Biochemist: The target is a ChrR-like cupin domain-containing protein from Ilumatobacter: MGYRSDMTDPETNTAAPTGWTFTDSGAVDWQPIAEKASMKVLGIADGKMIATFKFDAGYVGGVHHHEEPEFSYILEGSMTSQGVHMDAGHAYAAQTGTTHDDFRSETGCTLVSVFKIPG

The starting binder is an antibody Fv, numbered sequentially along each chain: VH: QVQLVQSGAEVKKPGSSVKVSCKASGGTDKNYDISWVRQAPGQGLEYLGWIDLKQGLTKYNEKFKGRVTITADKSTSTAYMELSSLRSEDTAVYYCARMNFLESSDDEYREYWGQGTMVTVSS VL: DVVMTQSPLSLPVTLGQPASISCRSSQSLQYHFVPAQFYWFQQRPGQSPRRLIYKVSNRDSGVPDRFSGSGSGTDFTLKISRVEAEDVGVYYCMQSLLFQATFGQGTKLEIK

Co-folded model of the target and the binder:
């Protein structure tokens, strides 16, 4: 006898507790956000988002300023940010007031990020 | 082709609530995002919020915090917008729309608007 | 909060003449890895709004080439090279950022 739990399937009757959201990223479609860049929104709570980003090979990112701290973890592939090369298993944390002005992925990467979203 | 069909006009008293429905039908469109926008008579467009019909995630315009609730019934492809504690200033046409905020318009992300629902708040 | 400021709010134009509408955003167009999206909408009398321009300068399907969008930073412009009678209506700029959207006040275009 095997139990399967599907966070979004009511037939398993595993309803989420109040205030919680559970997401299988495999059931979320990629949404294009820019050339060679896509995202999946995985959750929103108290003005923060957890999302997965996919950058195709040759992606060069735009400049952005950190109005709140930003946290990311590389799931697959590699990227260079602020002159630092990062592979799967690497992570960064950026303090408020810093600028993200050197971001590229020569071979492609996927990362998860947690960040504050606009009100 | 996708159609967004809204519920009919409503007349409400101050202090009550209104719930407007928006049913998506037709086409093979897999975009489940529905946004709500209102327009008071002779005034501009005002964004109320958004829901992802597939995941049920929501984001509201903070101006309406505590008064707007957006929900969905995935099985019927229907979104609902409820506005509570109605005031005369809430008199407006309420639109649902599938708006593509992120990428180019192709058939999966093509913009569609409902016909609008007039909500009149009067004593 | 993002504020989108349009100018002018009323725009009487002679048929066949050009028209120009300005829109200014109070904040940057990118947040985190997500570019803000900038749009122009048209609302003809008695109709639902219709998107004209997406991603600052790209015309939506079926939009005549007399409409063009441009801009950078926080300043954006919609131009109509030769106004036709069917262009009467209200024009709105809109900025979206991570599923939060803000419209400008609208510019009413009329034939004088």
């Amino acid at each position: 006898m095997g139990y399967r739990s599907d966070m979004t399937d009511p037939e398993t009757n595993t309803a989420a507790p109040t205030g919680w959201t559970f997401t299988d990223s495999g059931a979320v479609d990629w949404q294009p956000i820019a050339e060679k860049a896509s995202m999946k929104v995985l959750g929103i709570a108290d003005g923060k988002m957890i999302a997965t980003f996919k950058f195709d090979a040759g992606y060069v990112g735009g400049v952005h300023h950190h109005e709140e701290p930003e946290f990311s973890y590389i799931l697959e592939g590699s990227m260079t940010s602020q002159g630092v090369h990062m592979d799967a298993g690497h992570a960064y944390a950026a303090q408020t007031g810093t600028t993200h002005d050197d971001f590229r992925s020569e071979t492609g990467c996927t990362l998860v990020s947690v960040f504050k979203i606009p009100g | 082709q996708v159609q967004l069909v809204q519920s009919g006009a409503e007349v409400k008293k101050p202090g009550s609530s209104v719930k407007v429905s928006c049913k998506a039908s037709g086409g093979t469109d897999k975009n489940y995002d529905i946004s709500w926008v209102r327009q008071a008579p002779g005034q501009g467009l005002e964004y109320l919020g958004w829901i992802d019909l597939k995941q049920g995630l929501t984001k509201y315009n903070e101006k309406f915090k505590g008064r707007v609730t957006i929900t969905a019934d995935k099985s019927t492809s229907t979104a609902y917008m409820e506005l509570s504690s109605l005031r005369s200033e809430d008199t407006a046409v309420y639109y649902c729309a599938r708006m593509n905020f992120l990428e180019s318009s192709d058939d999966e992300y093509r913009e569609y608007w409902g016909q609008g629902t007039m909500v009149t708040v009067s004593s | 909060d993002v504020v989108m400021t349009q100018s002018p709010l009323s725009l009487p134009v002679t048929l066949g003449q050009p028209a120009s509408i300005s829109c200014r955003s109070s904040q940057s167009l990118q947040y985190h890895f997500v570019p803000a999206q900038f749009y122009w909408f048209q609302q003809r009398p008695g109709q639902s709004p219709r998107r004209l321009i997406y991603k600052v300068s790209n015309r939506d399907s079926g939009v005549p080439d007399r409409f063009s969008g441009s801009g950078s930073g926080t300043d954006f412009t919609l131009k109509i090279s030769r106004v036709e009678a069917e262009d009467v209506g209200v024009y709105y700029c809109m900025q979206s950022l991570l599923f939060q959207a803000t419209f400008g006040q609208g510019t009413k275009l009329e034939i004088k």

Where does it sit?

Structural biologist: Against the cupin's strands and neighbouring loops. Every structure and binding effect here is predicted, not measured.

Biochemist: Where does light proline 35 to glutamate land relative to the start?

Structural biologist: Above it in predicted binding, so it becomes the incumbent. Both residues lie against target Ala34, and light Val34 loses target Phe53, so the contacts don't explain the gain.

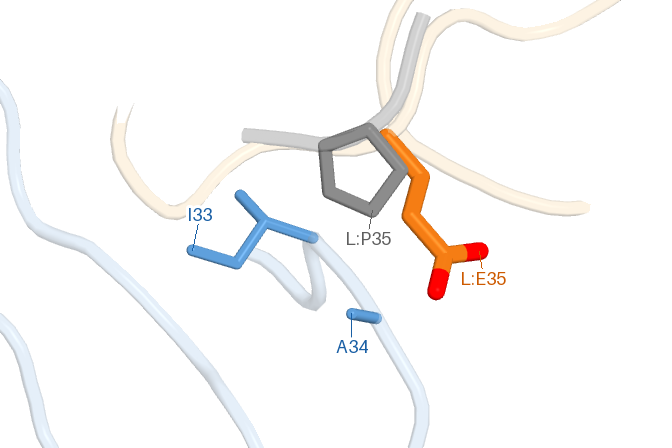
Light proline 35 (gray) to glutamate (orange), with target Ile33 and Ala34 (blue). Each close-up shows one of several predicted models, with close polar atoms joined by dashes; the text follows the consensus of the predictions, so the two can differ.

Biochemist: Where does the design with light phenylalanine 33 to tyrosine and light leucine 98 to valine stand?

Structural biologist: Far behind the incumbent, with no reliably predicted pose. Light Phe33 nestles among target Phe53, Phe55 and Phe103, while light Leu98 reaches target Met39 and Met49. A buried hydroxyl or a shortened side chain could be responsible.

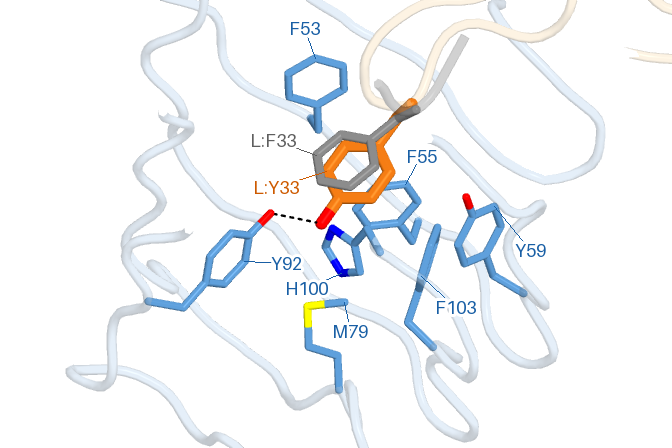
Light phenylalanine 33 to tyrosine, with target Phe53, Phe55 and Phe103.

Biochemist: What affinity change is expected from heavy asparagine 31 to threonine with heavy leucine 57 to aspartate?

Structural biologist: A large decrease. Neither residue at heavy 31 makes lasting contact. Heavy Leu57 covers target Thr21, Val41 and Gly43, whereas aspartate hydrogen-bonds to target Ser5 in a shifted pose. That largely nonpolar patch probably disfavors a charge.

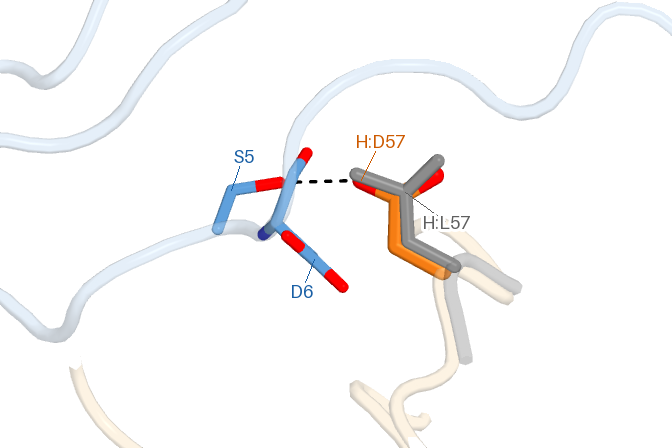
Heavy leucine 57 to aspartate, with target Ser5 and Asp6, the old binder overlaid on the new pose.

Biochemist: Is binding better after light glutamate 35 to leucine, or not?

Structural biologist: It is predicted to be about unchanged, so glutamate stays. Leucine gives up target Ala34 and only grazes Ile33. The charge seems dispensable, so the earlier gain may come from removing proline's backbone constraint.

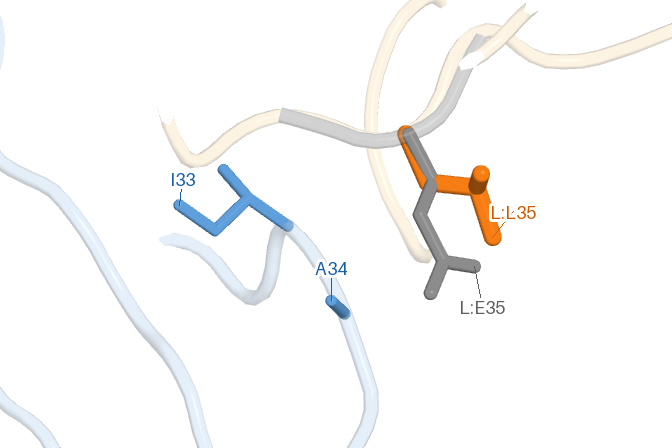
Light glutamate 35 to leucine, with target Ile33 and Ala34.

Biochemist: Does light leucine 98 to alanine weaken binding, strengthen it, or neither?

Structural biologist: It greatly weakens predicted binding. Alanine touches target Ile117 but loses Met39, Met49 and Pro118, and heavy Lys59 loses its hydrogen bond to target Pro118. Leucine's length apparently fills a hydrophobic hollow and steadies neighbouring contacts.

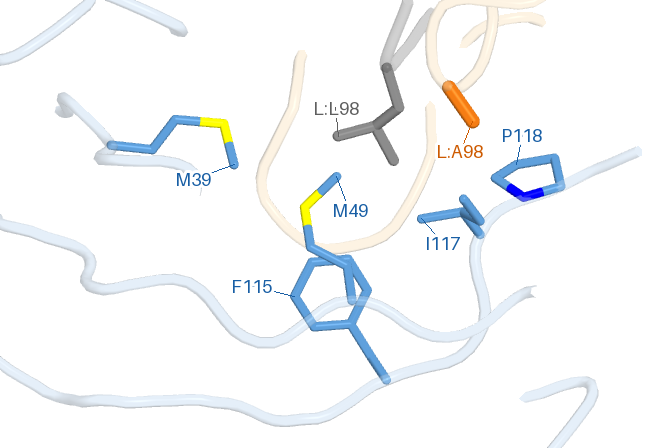
Light leucine 98 to alanine, with target Met39, Met49, Ile117 and Pro118.

Biochemist: Could heavy leucine 102 to tryptophan with light tyrosine 31 to phenylalanine change the grip?

Structural biologist: The modelled grip stays much as before, and neither is kept. Tryptophan adds target Pro32 and Met39 to Gln31 and Ile33, while phenylalanine, lacking a hydroxyl, loses the bond to target Lys116's backbone. The effects may cancel.

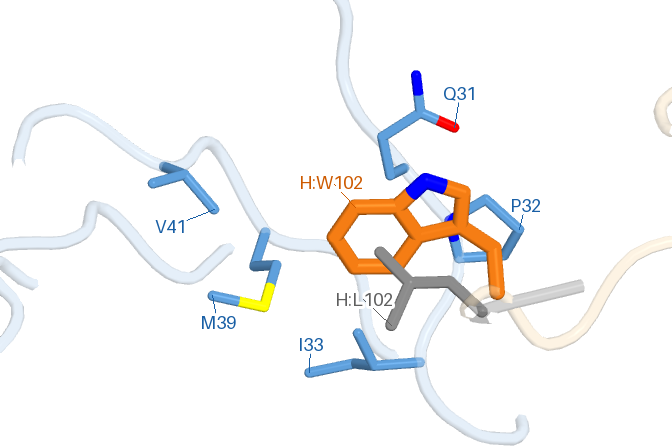
Heavy leucine 102 to tryptophan, with target Gln31, Pro32, Ile33 and Met39.

Biochemist: Where does heavy leucine 57 to threonine land?

Structural biologist: Far below the incumbent in the predictions. Contact with target Thr21, Val41 and Gly43 disappears, the pose shifts, and heavy Lys54 and Gln55 lose hydrogen bonds to the target backbone. Like aspartate, threonine is probably too short and polar to anchor this loop.

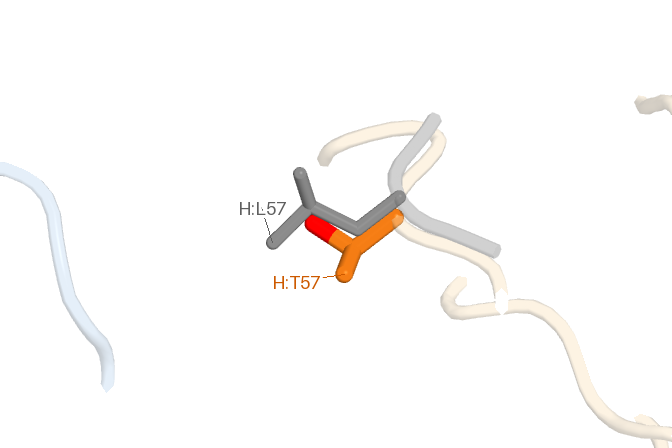
Heavy leucine 57 to threonine, the old binder overlaid on the new pose.

Biochemist: Where does heavy leucine 102 to phenylalanine with light glutamine 30 to tyrosine stand?

Structural biologist: Ahead in predicted binding, and both carry forward. Phenylalanine keeps target Gln31 and Ile33 and adds Met39. Where glutamine only touches target Gly62, tyrosine lies along Gly62, Val63 and His64 and hydrogen-bonds to Tyr59 and the Gly62 backbone. Either ring could supply the gain.

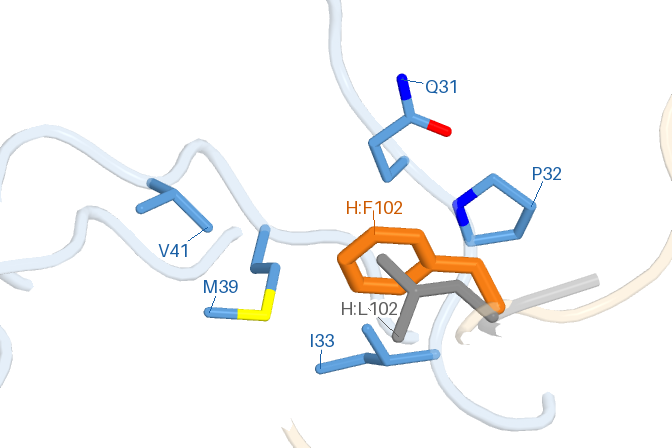
Heavy leucine 102 to phenylalanine, with target Gln31, Ile33 and Met39.

Biochemist: What affinity change is expected from heavy glutamate 103 to leucine with light leucine 97 to valine?

Structural biologist: None to speak of, so the incumbent stays. Heavy Leu103 keeps the backbone hydrogen bond with target Pro32 and adds Ile33 and Ala34, but the shorter light Val97 nearly loses target Pro118, perhaps offsetting that.

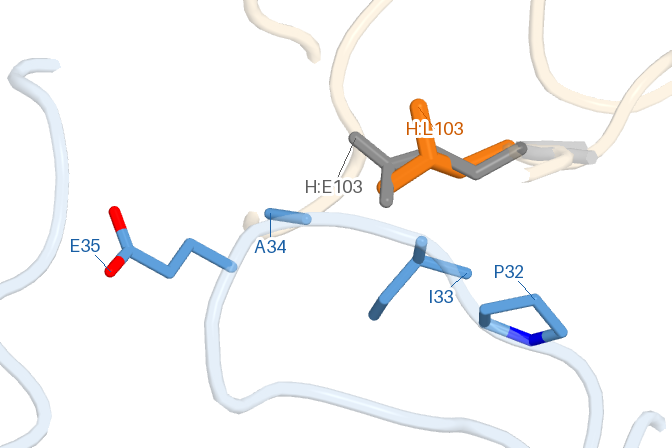
Heavy glutamate 103 to leucine, with target Pro32, Ile33 and Ala34.

Biochemist: Is binding better or not after light valine 34 to leucine and light leucine 98 to glutamine?

Structural biologist: It is predicted to be far worse, without a dependable pose. Glutamine brings a polar amide to a position facing target Met39 and Met49, and leucine may crowd valine's place beside target Ile33. Their effects can't be separated.

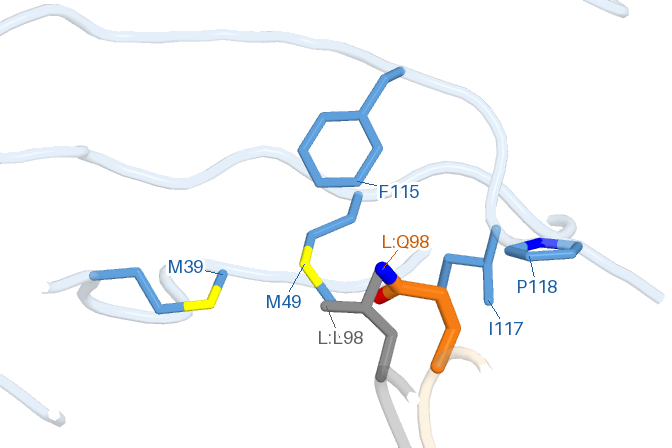
Light leucine 98 to glutamine, with target Met39, Met49, Ile117 and Pro118.

Biochemist: With heavy glutamate 103 to tyrosine and light phenylalanine 99 to glutamate, is binding poorer, stronger or comparable?

Structural biologist: Far poorer, as modelled, and the pose moves. Tyrosine still touches target Pro32 but loses the backbone bond. Light Phe99 covers target Val41, Ile44 and Met49, whereas glutamate merely brushes Tyr3 and Gln31. A carboxylate probably suits that greasy patch badly.

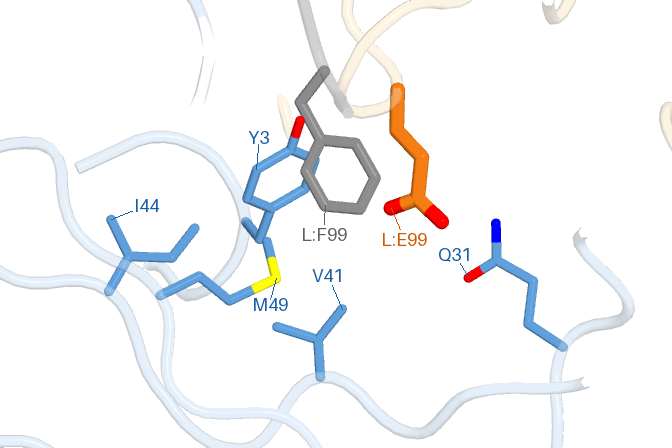
Light phenylalanine 99 to glutamate, with target Tyr3, Gln31, Val41, Ile44 and Met49.

Biochemist: Could heavy glycine 56 to glutamine with heavy glutamate 103 to leucine change the grip?

Structural biologist: The predicted grip tightens, and both join the incumbent. Glycine grazes target Thr21, while glutamine has no stable partner. Leucine keeps the backbone bond with target Pro32 and rests on nonpolar Ile33, and heavy Lys54 regains its bond to target Ala27. Neither edit can be credited alone.

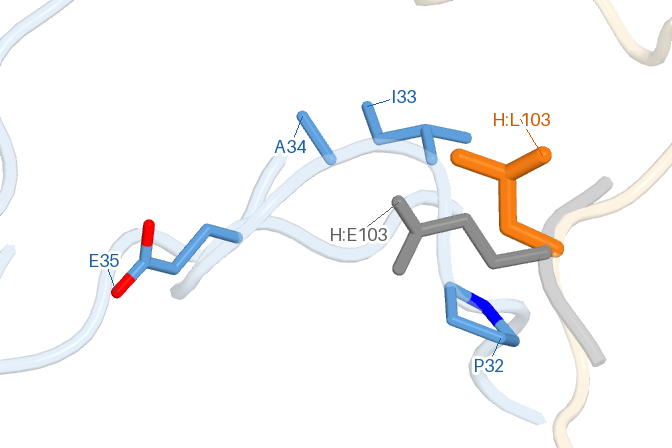
Heavy glutamate 103 to leucine, with target Pro32, Ile33 and Ala34.

Biochemist: Where does light tyrosine 30 to leucine land?

Structural biologist: Below the incumbent in computed binding. Leucine still touches target Gly62 but loses Val63 and the hydrogen bonds to Tyr59 and Gly62. This spot seems to reward tyrosine's reach and polar tip.

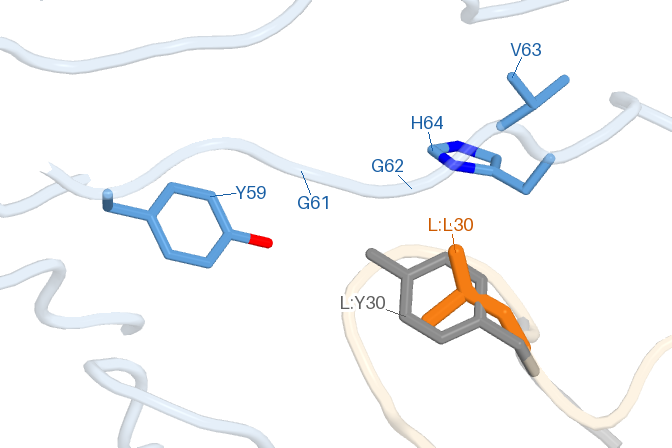
Light tyrosine 30 to leucine, with target Tyr59, Gly62 and Val63.

Biochemist: Where does heavy aspartate 29 to phenylalanine with heavy leucine 53 to isoleucine stand?

Structural biologist: About level with the incumbent in the predictions, and neither is kept. Neither position consistently touches the target before or after, which probably explains the indifference.

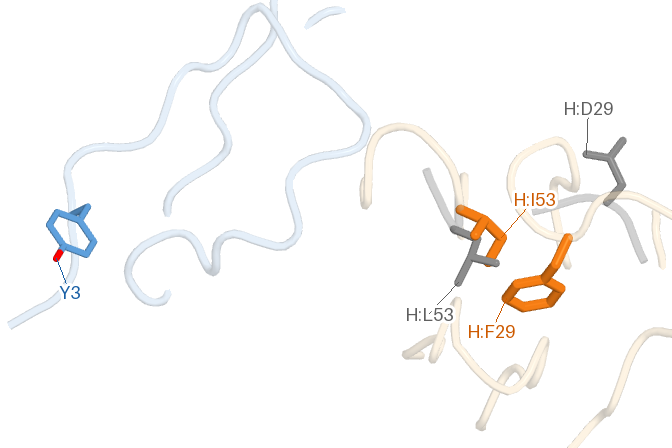
Heavy aspartate 29 to phenylalanine and heavy leucine 53 to isoleucine, with target Tyr3.

Biochemist: What affinity change is expected from light valine 34 to phenylalanine?

Structural biologist: A large decrease. The ring adds target Met39, Phe53 and Phe115 to valine's contact with Ile33. However, heavy Leu57 loses target Thr21 and Gly43, and heavy Lys59 loses its bond to target Pro118. The extra bulk may lever other loops away.

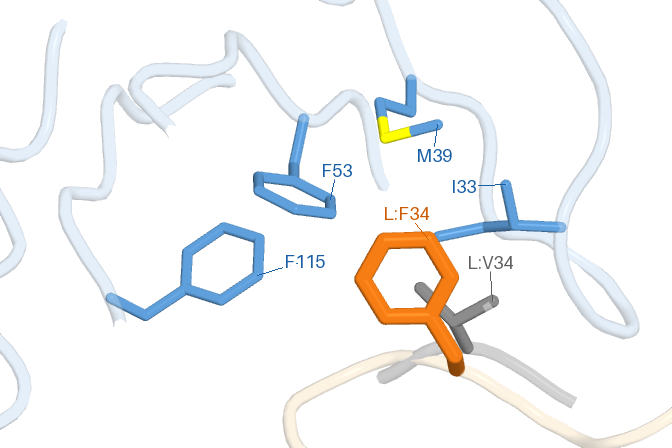
Light valine 34 to phenylalanine, with target Ile33, Met39, Phe53 and Phe115.

Biochemist: Is binding better or not after heavy threonine 58 to glutamate and light phenylalanine 99 to aspartate?

Structural biologist: It is predicted to be much worse. Heavy 58 loses a faint contact with target Ile44. Light Asp99 abandons target Val41, Ile44 and Met49 for Gly2 as the binder shifts. Again an acid appears to suit that patch poorly, though neither acid is tried alone.

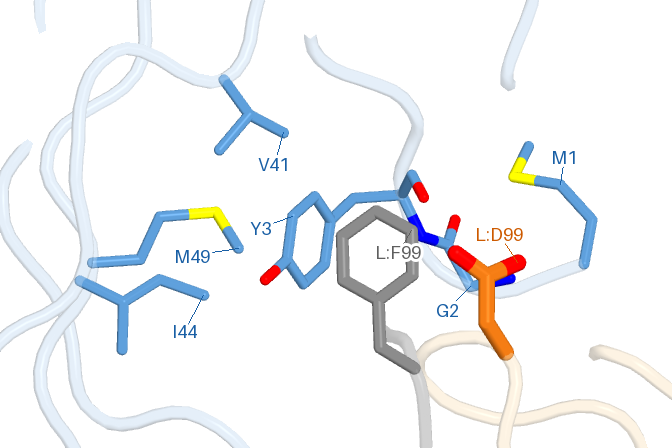
Light phenylalanine 99 to aspartate, with target Gly2, Val41, Ile44 and Met49.

Biochemist: With light histidine 32 to arginine and light leucine 98 to tyrosine, is binding poorer, stronger or comparable?

Structural biologist: Far poorer in the model, with a displaced pose. Histidine hydrogen-bonds to target Glu70 and Ser113; arginine keeps both partners, forming a salt bridge with Glu70, but loses target Phe53. Tyrosine retains only target Pro118, losing Met39, Met49 and Ile117. Either larger side chain may fit badly.

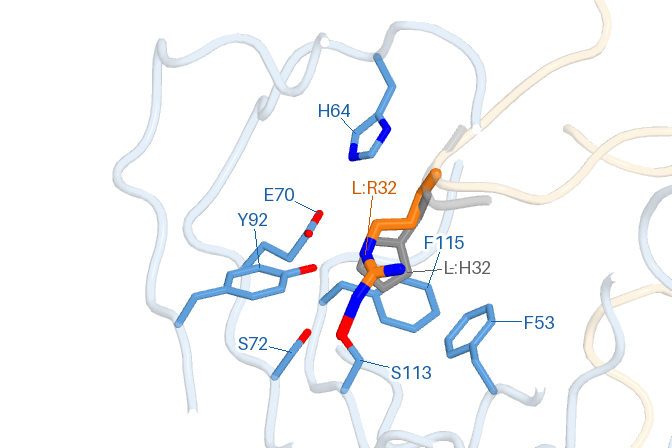
Light histidine 32 to arginine, with target Phe53, Glu70 and Ser113.

Biochemist: Which design is best overall?

Structural biologist: The one combining light proline 35 to glutamate, light glutamine 30 to tyrosine, heavy leucine 102 to phenylalanine, heavy glycine 56 to glutamine and heavy glutamate 103 to leucine. It is predicted to bind far better than the start, with a confidently modelled interface.

Its sequence is: VH: QVQLVQSGAEVKKPGSSVKVSCKASGGTDKNYDISWVRQAPGQGLEYLGWIDLKQQLTKYNEKFKGRVTITADKSTSTAYMELSSLRSEDTAVYYCARMNFFLSSDDEYREYWGQGTMVTVSS VL: DVVMTQSPLSLPVTLGQPASISCRSSQSLYYHFVEAQFYWFQQRPGQSPRRLIYKVSNRDSGVPDRFSGSGSGTDFTLKISRVEAEDVGVYYCMQSLLFQATFGQGTKLEIK

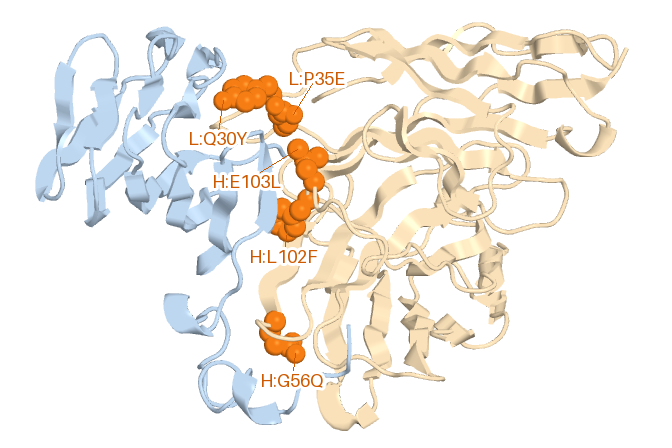
The final complex, target pale blue and binder pale orange, with side chains that differ from the start as orange spheres.

Biochemist: What does this target want from a binder?

Structural biologist: The predictions favor well-fitted hydrophobic anchors: heavy Leu57 on target Val41 and Gly43, light Leu98 against target Met39 and Met49, and probably light Phe99 on target Val41 and Ile44. Paired edits also suggest keeping light Phe33 in the aromatic pocket and light His32 beside target Glu70.

Around those anchors, they favor a hydrogen-bonding tyrosine at light 30, a compact valine at light 34, and glutamate or leucine over proline at light 35. Nonpolar heavy Phe102 and Leu103 over target Ile33 accompany gains, though only alongside other edits. They disfavor short polar residues at heavy 57, shrinking or otherwise replacing light Leu98, acids at light 99, and bulk at light 34, even when it adds local contacts.